A phenylalanine exposed on a helix of the phage gp6-like head-tail connector protein is the most distinctive residue of the site considered here. With a nearby leucine it forms a hydrophobic patch bordered by charged side chains. The binder is a nanobody of 116 residues, numbered sequentially along the chain rather than by an antibody scheme.

Target sequence: MLEIVKNRCGIAESVTVYDGDIDLYIKDCLADMAASGVPERLVTNSDDYEGVVTAVSLYVKAYLGNDRTDTEKYLQLYRKKVFRLSLEEGGS

Starting nanobody: QLQLVESGGGLVQAGGSLRLSCTASGSTDYQGWFRQGPGKEREFVAVINVDRGSTYYVDSVKGRFTISRDNAKNTLYLQMNSLKSEDTAVYYCAAWTLEPRPRMYWGKGTRVTVSS

The predicted pose of the binder on its target:
């Protein structure tokens, strides 16, 4: 998950200074999705589902960046994406 | 904690109609219905945007099921017409609150049985 999210955020694989923060944001995001009704199958196999990867990347972009306007934009997109993922209920 | 209380399930003959109700204890952004048939995974049925009133349905129920709300009673409805044996399931009311974090809430379910 970490390297996929770095690529989506435009962070080179060799740039490791953010890796600790990104890992914490990923863990927080996946826990948030589980609490939001995203099926457990999607959360536990998150690397396999582009919709989940997209939602995590939006979440990380929101908190990793410095621009408050971009933060609210990414969070709004994240919230809508999580809602859409919750409609794919598969036995959560 | 948001609480959801369903009612209206029962036994009905194929081709018949049934209306499910769900009362919510607080404000929500979306409300909807899921169902779980015997030996199947829980599946999405219908959802309504509380503020805008826009609706979305799974293809298998389009034209037969109608989701609606009574805002004064804070009550969600599912009108089910032209029922088929395939519609036999436990029906769950669901609600979403999106801010500050997305959260989803479930009712305990109401059983619908469609006999041929």
């Amino acid at each position: 998950m970490l390297e996929i999210v770095k690529n989506r955020c435009g962070i080179a694989e060799s740039v490791t200074v953010y890796d600790g923060d990104i890992d914490l944001y990923i863990k927080d995001c996946l826990a948030d999705m589980a609490a939001s009704g995203v099926p457990e199958r999607l959360v536990t196999n998150s690397d396999d589902y582009e919709g989940v990867v997209t939602a995590v990347s939006l979440y990380v972009k929101a908190y990793l960046g410095n621009d408050r306007t971009d933060t609210e934009k990414y969070l709004q997109l994240y919230r809508k994406k999580v809602f859409r993922l919750s409609l794919e209920e598969g036995g959560s | 904690q948001l609480q959801l209380v369903e009612s209206g399930g029962g036994l009905v003959q194929a081709g018949g109609s049934l209306r499910l109700s769900c009362t919510a204890s607080g404000s929500t952004d979306y409300q909807g219905w899921f169902r779980q048939g015997p030996g199947k995974e829980r599946e999405f049925v219908a959802v309504i945007n509380v503020d805008r009133g826009s609706t979305y349905y799974v293809d298998s129920v389009k034209g037969r099921f109608t989701i609606s709300r009574d805002n004064a009673k804070n009550t969600l409805y599912l009108q089910m017409n032209s029922l088929k044996s395939e519609d036999t399931a436990v029906y769950y009311c669901a609600a979403w609150t999106l801010e500050p974090r997305p959260r989803m809430y479930w009712g305990k379910g109401t059983r619908v049985t469609v006999s041929s």

All structures and outcomes described here are computed, and none is measured. In the starting model, binder Y30, V47 and W96 surround target F83, while binder F34, F44 and W96 meet target L87. The binder's CDR3 loop runs past target R79 towards D28, D32 and S36. Each step modifies the best design so far, the incumbent, and is carried forward only if it improves on it.

The first step, Y30→L + P102→R, gives a loss of predicted affinity. In the incumbent, binder Y30 rests on target F83, and binder P102 sits against target Y78, R79 and V82. The variant cannot be placed reliably. An arginine may be unwelcome beside target R79, but either substitution could be responsible.

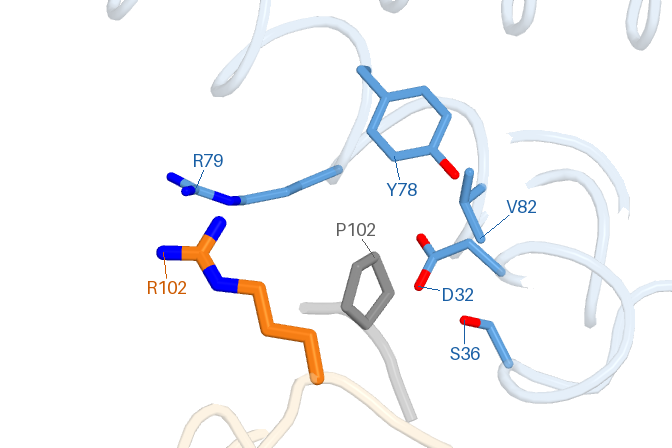
P102→R overlaid on the incumbent's pose near target S36, Y78, R79 and V82, with the old side chain gray, the new one orange and target residues blue. These views use one predicted model apiece and draw its polar contacts as dashes; a bond that most other predictions lack is treated as absent in the text.

When L98→D is introduced, the modelled complex is much weaker. Binder L98 only grazes target R79 and F83, so its contacts do little to explain why the variant lacks a dependable pose. A carboxylate may be costly at the edge of the hydrophobic patch, or may disturb the loop.

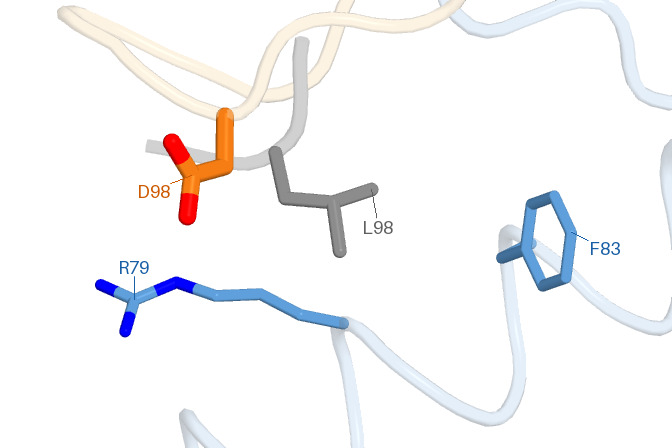
L98→D overlaid near target R79 and F83.

The predicted consequence of Y30→F + R101→Q is greatly weakened binding, with no trustworthy pose. Phenylalanine removes the hydroxyl from the ring touching target F83, and glutamine removes the charge that pairs with target D28 and D32. The two effects cannot be separated.

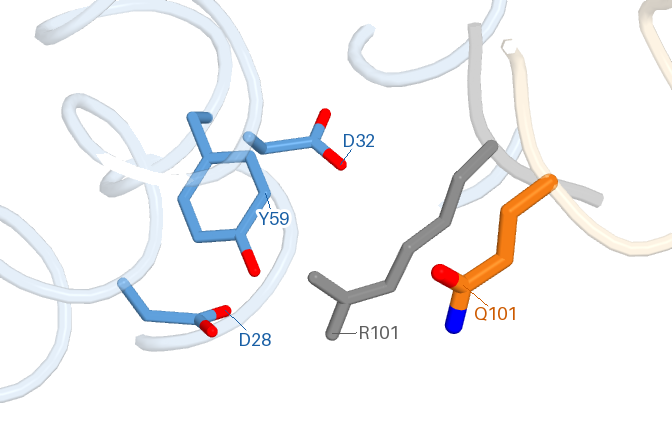
R101→Q overlaid near target D28, D32 and Y59.

The effect of R101→K on computed binding is negative, and the variant's placement is uncertain. Because lysine retains the charge, the salt bridges to target D28 and D32 may also depend on the reach and broad hydrogen-bonding group of arginine.

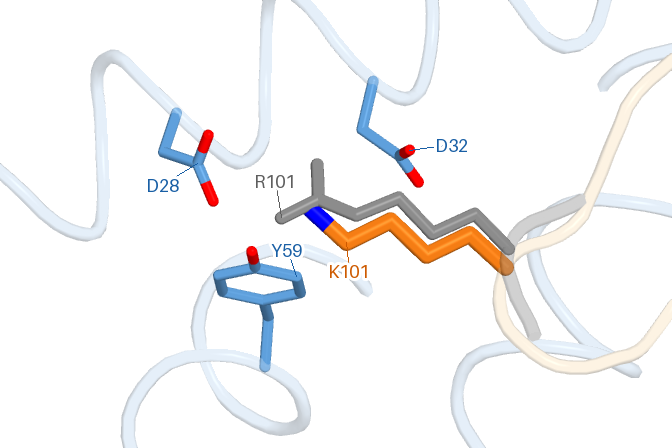
R101→K with target D28, D32 and Y59.

With E99→D + P102→F, the binder is expected to grip the target far less well. Aspartate shortens the side chain that forms a salt bridge with target R79, while phenylalanine adds bulk where proline fits against target Y78 and V82. Either could spoil the fit, and no reliable structure distinguishes them.

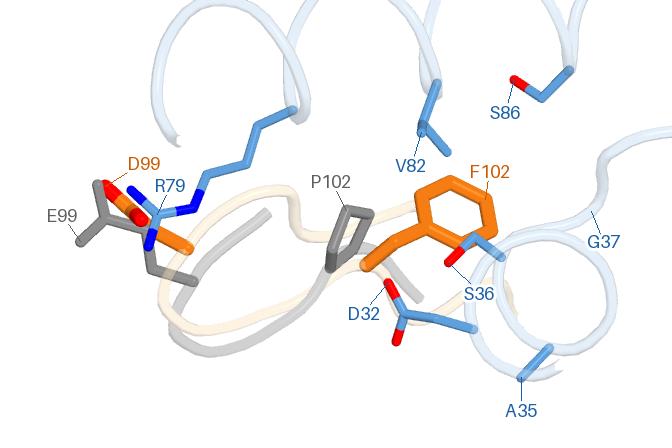
E99→D + P102→F overlaid near target S36, R79 and V82.

V47→W + R103→D renders the binder much less sticky in the model and leaves its pose unresolved. Binder V47, which touches target F83, becomes far larger. Binder R103, which pairs with target D32 and lies against A35, reverses its charge. Crowding and repulsion are both plausible.

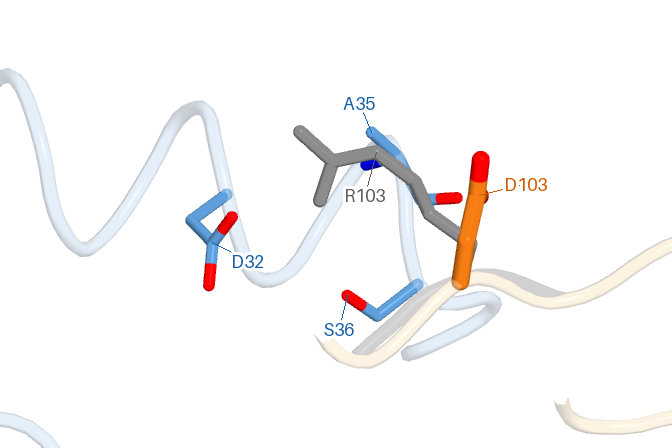
R103→D overlaid near target D32, A35 and S36.

The variant W96→V + E99→D shows a large loss of predicted affinity and no settled pose. Binder W96 spans target F83 and L87 and hydrogen-bonds to S86, whereas valine has neither that breadth nor a side-chain donor. The shortened acid facing target R79 may also contribute.

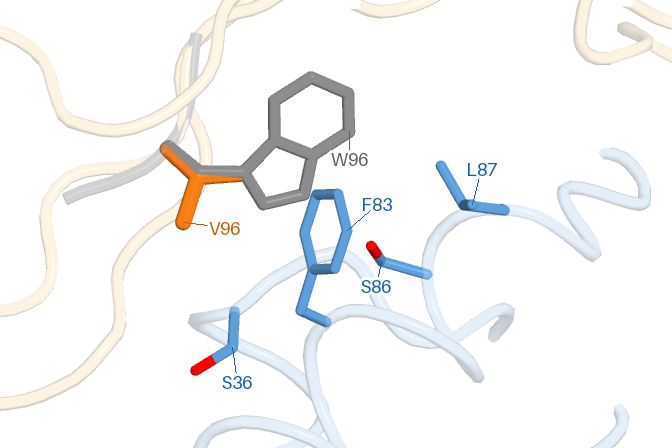
W96→V overlaid near target F83, S86 and L87.

When P100→D is introduced, the computed complex is far weaker and its geometry uncertain. Binder P100 hydrogen-bonds to target R79 through its backbone, which aspartate could in principle also do. The loss may therefore reflect the added charge, or a role for the rigid proline ring in shaping the loop.

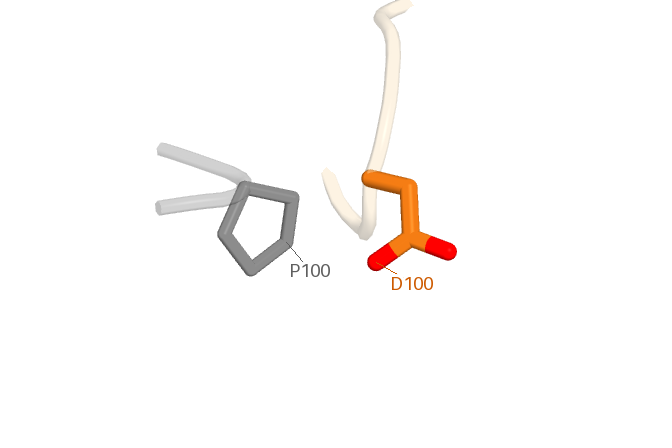
P100→D, with no target residue close enough to be drawn.

The consequence of R103→E is sharply weakened predicted binding. The substitution replaces the salt bridge to target D32 with an acid facing an acid. Repulsion is the natural inference, although the variant yields no dependable pose in which to see it.

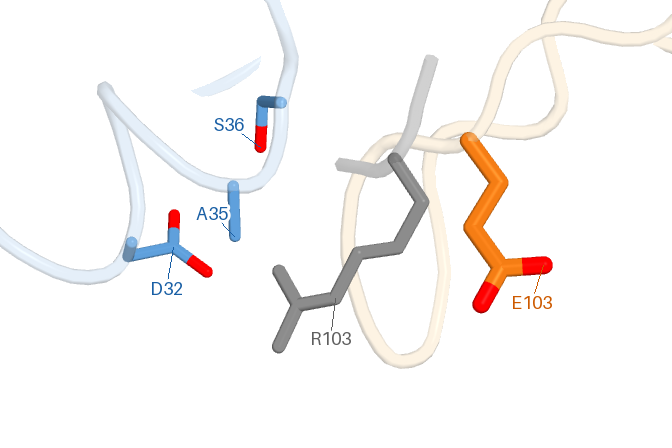
R103→E with target D32, A35 and S36.

The effect of E99→Y on modelled binding is positive, and this variant becomes the incumbent. Tyrosine gives up the salt bridge to target R79 but still lies against that residue, while binder R101 loses its packing against target D32. An aromatic face may suit the arginine better than a carboxylate does, since exposed salt bridges often gain little over hydration.

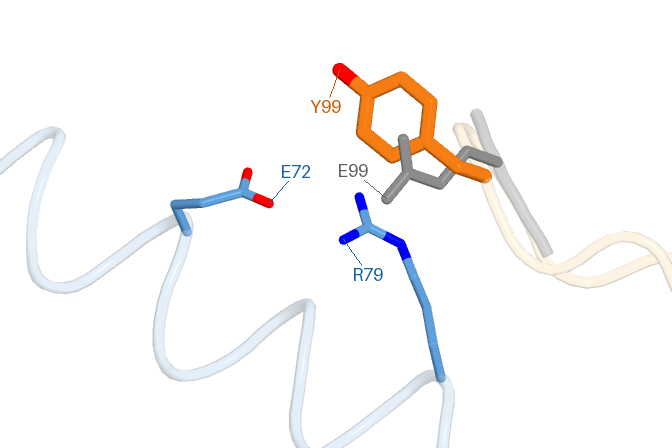
E99→Y with target E72 and R79.

With Y30→R, the predicted grip on the target is much poorer, and the binder cannot be confidently positioned. A flexible, charged side chain replaces the ring that rests on target F83. This single substitution suggests that the patch prefers an aromatic or otherwise nonpolar partner here.

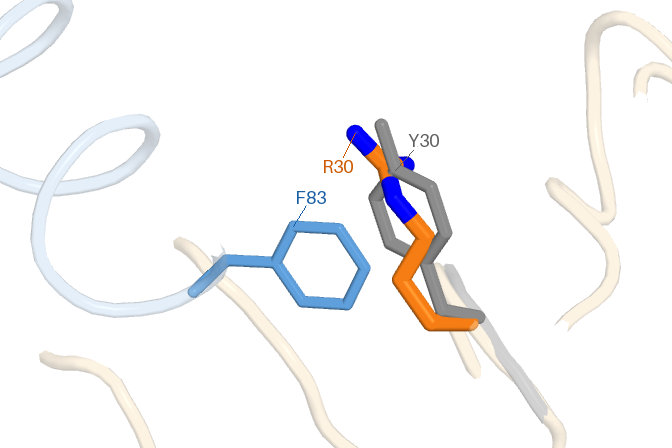
Y30→R overlaid near target F83.

P102→V makes the binder stickier in the model and joins Y99 in the incumbent. Valine keeps the backbone hydrogen bond to target S36 and the packing against S36 and V82, but touches target R79 in place of Y78. Binder R101 loses its salt bridge to target D28. A small branched side chain, free of proline's backbone constraint, may settle better between these helices.

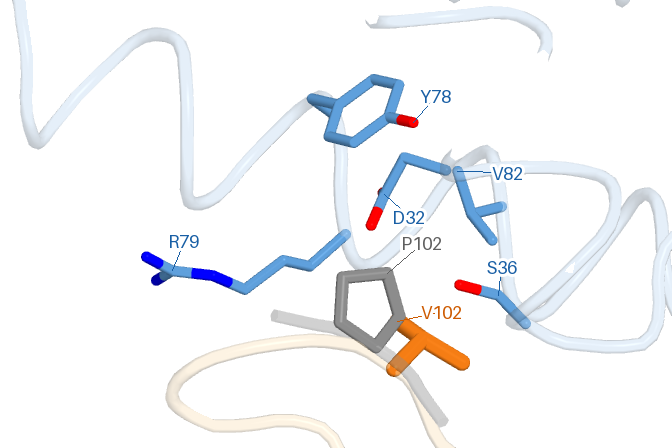
P102→V with target S36, Y78, R79 and V82.

The variant R52→D is roughly at parity in predicted affinity, so the incumbent stands. Neither residue at binder position 52 makes a persistent contact with the target. Elsewhere, binder E41 comes close to the similarly charged target E89, without evident net cost.

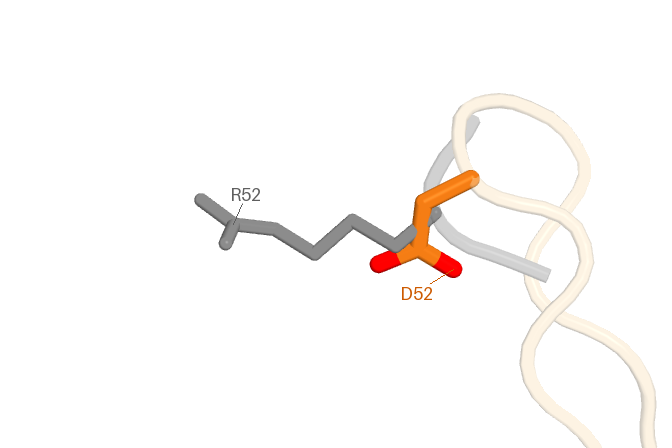
R52→D, with no target residue near enough to be drawn.

When W96→Q + R103→F is introduced, the complex is predicted to be much weaker, with no well-defined arrangement. The step removes both the indole covering target F83 and L87 and the arginine that now bonds to target D32 and S36. Their shares of the loss are unknown.

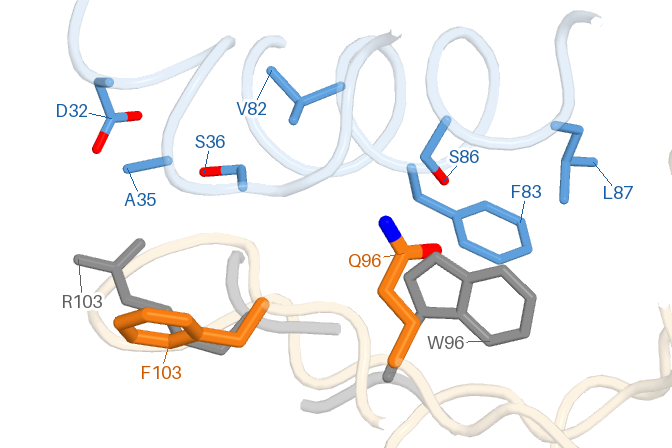
W96→Q + R103→F overlaid near target D32, S36, F83 and L87.

The computed consequence of L98→F + V102→Q is severely weakened binding. The pose shifts, and neither new residue holds a steady contact, so the backbone bond from position 102 to target S36 disappears. Binder V47 also leaves target F83, and binder Y99 and P100 leave target R79. A longer, polar residue may fit poorly in valine's place, although phenylalanine could equally displace the loop.

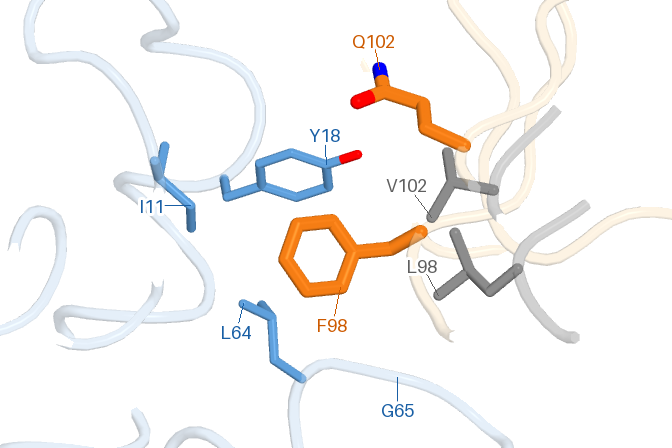
L98→F + V102→Q near target I11, Y18, L64 and G65, with the incumbent laid onto the variant's pose.

The effect of W96→Y + L98→Q on predicted binding is strongly negative, and no reliable pose emerges. Tyrosine, though aromatic, may not reproduce tryptophan's reach across target F83, S86 and L87. Glutamine simultaneously places a polar group near F83, so neither substitution can be singled out.

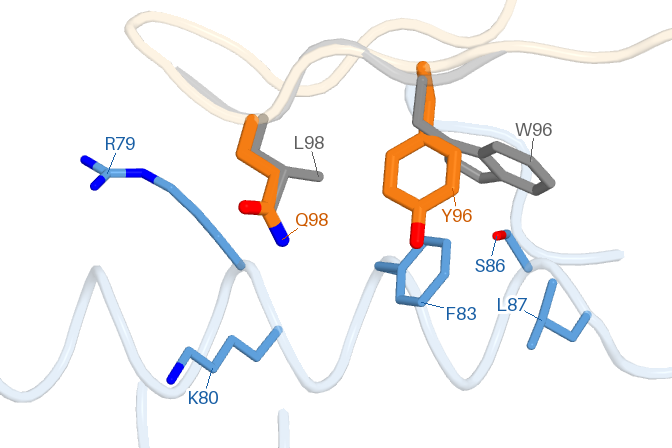
W96→Y + L98→Q overlaid near target R79, F83, S86 and L87.

With R52→D + M104→R, the binder is predicted to grip the target better, and both substitutions enter the incumbent. Methionine touches only target G37. Arginine keeps that contact, hydrogen-bonds to the backbone of target G37 and S86, and forms a salt bridge with target E89. E89 also gains a salt bridge from binder R42 and packing from binder F34 and W106. Since R52→D alone is neutral and still makes no steady contact, the gain most likely comes from R104.

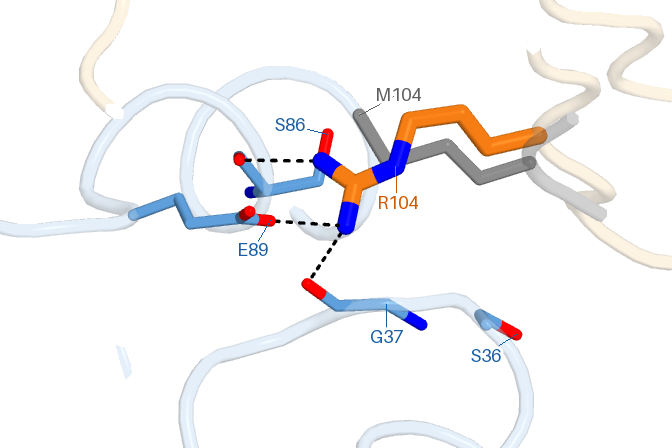
M104→R with target S36, G37, S86 and E89.

V47→F leaves the modelled binder about as sticky as before and is not retained. The ring reaches target L87 as well as F83, but binder R42 and W106 lose their contacts with target E89. The added packing may simply be offset by those losses.

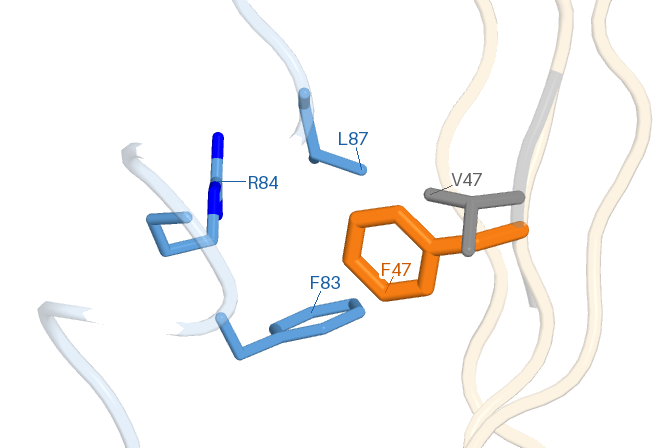
V47→F with target F83, R84 and L87.

The variant V102→P + R104→L shows a large loss of predicted affinity. Proline keeps the backbone bond to target S36, and binder R101 regains target D28. Leucine lies against target S36 and G37 but cannot make arginine's polar bonds. Target E89 also loses binder F34, R42 and W106, and is approached by the acidic binder E41. This dismantling probably matters, although the step also reverses the favorable valine substitution.

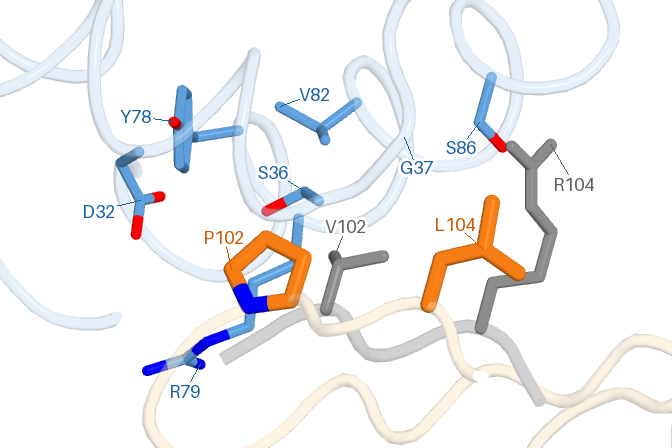
V102→P + R104→L with target S36, G37, Y78, V82 and S86.

The best design overall carries R52→D + E99→Y + P102→V + M104→R. It is predicted to bind far better than the starting nanobody, and its interface is modelled with confidence.

Final nanobody: QLQLVESGGGLVQAGGSLRLSCTASGSTDYQGWFRQGPGKEREFVAVINVDDGSTYYVDSVKGRFTISRDNAKNTLYLQMNSLKSEDTAVYYCAAWTLYPRVRRYWGKGTRVTVSS

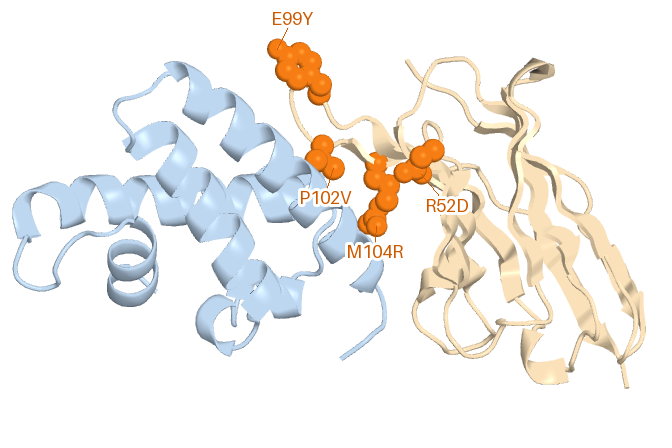
The whole final complex, with the target pale blue, the binder pale orange and the side chains that differ from the start as orange spheres.

The predictions favor a binder that covers target F83 and L87 with aromatic and nonpolar side chains, supplied here by Y30, F34, F44, V47 and W96. Along the binder loop they favor tyrosine at 99 against target R79, proline at 100, arginine at 101 facing target D32, and a compact valine at 102 between target S36 and V82. At binder position 104 they favor an arginine that reaches both the target backbone and E89.

They disfavor acids at binder positions 98, 100 and 103, even though L98 and R103 are not among the final design's main contacts, and likewise arginine at 30 and lysine at 101. Replacing W96 or placing a long or bulky residue at 102 also appears unfavorable, but that evidence comes only from paired substitutions.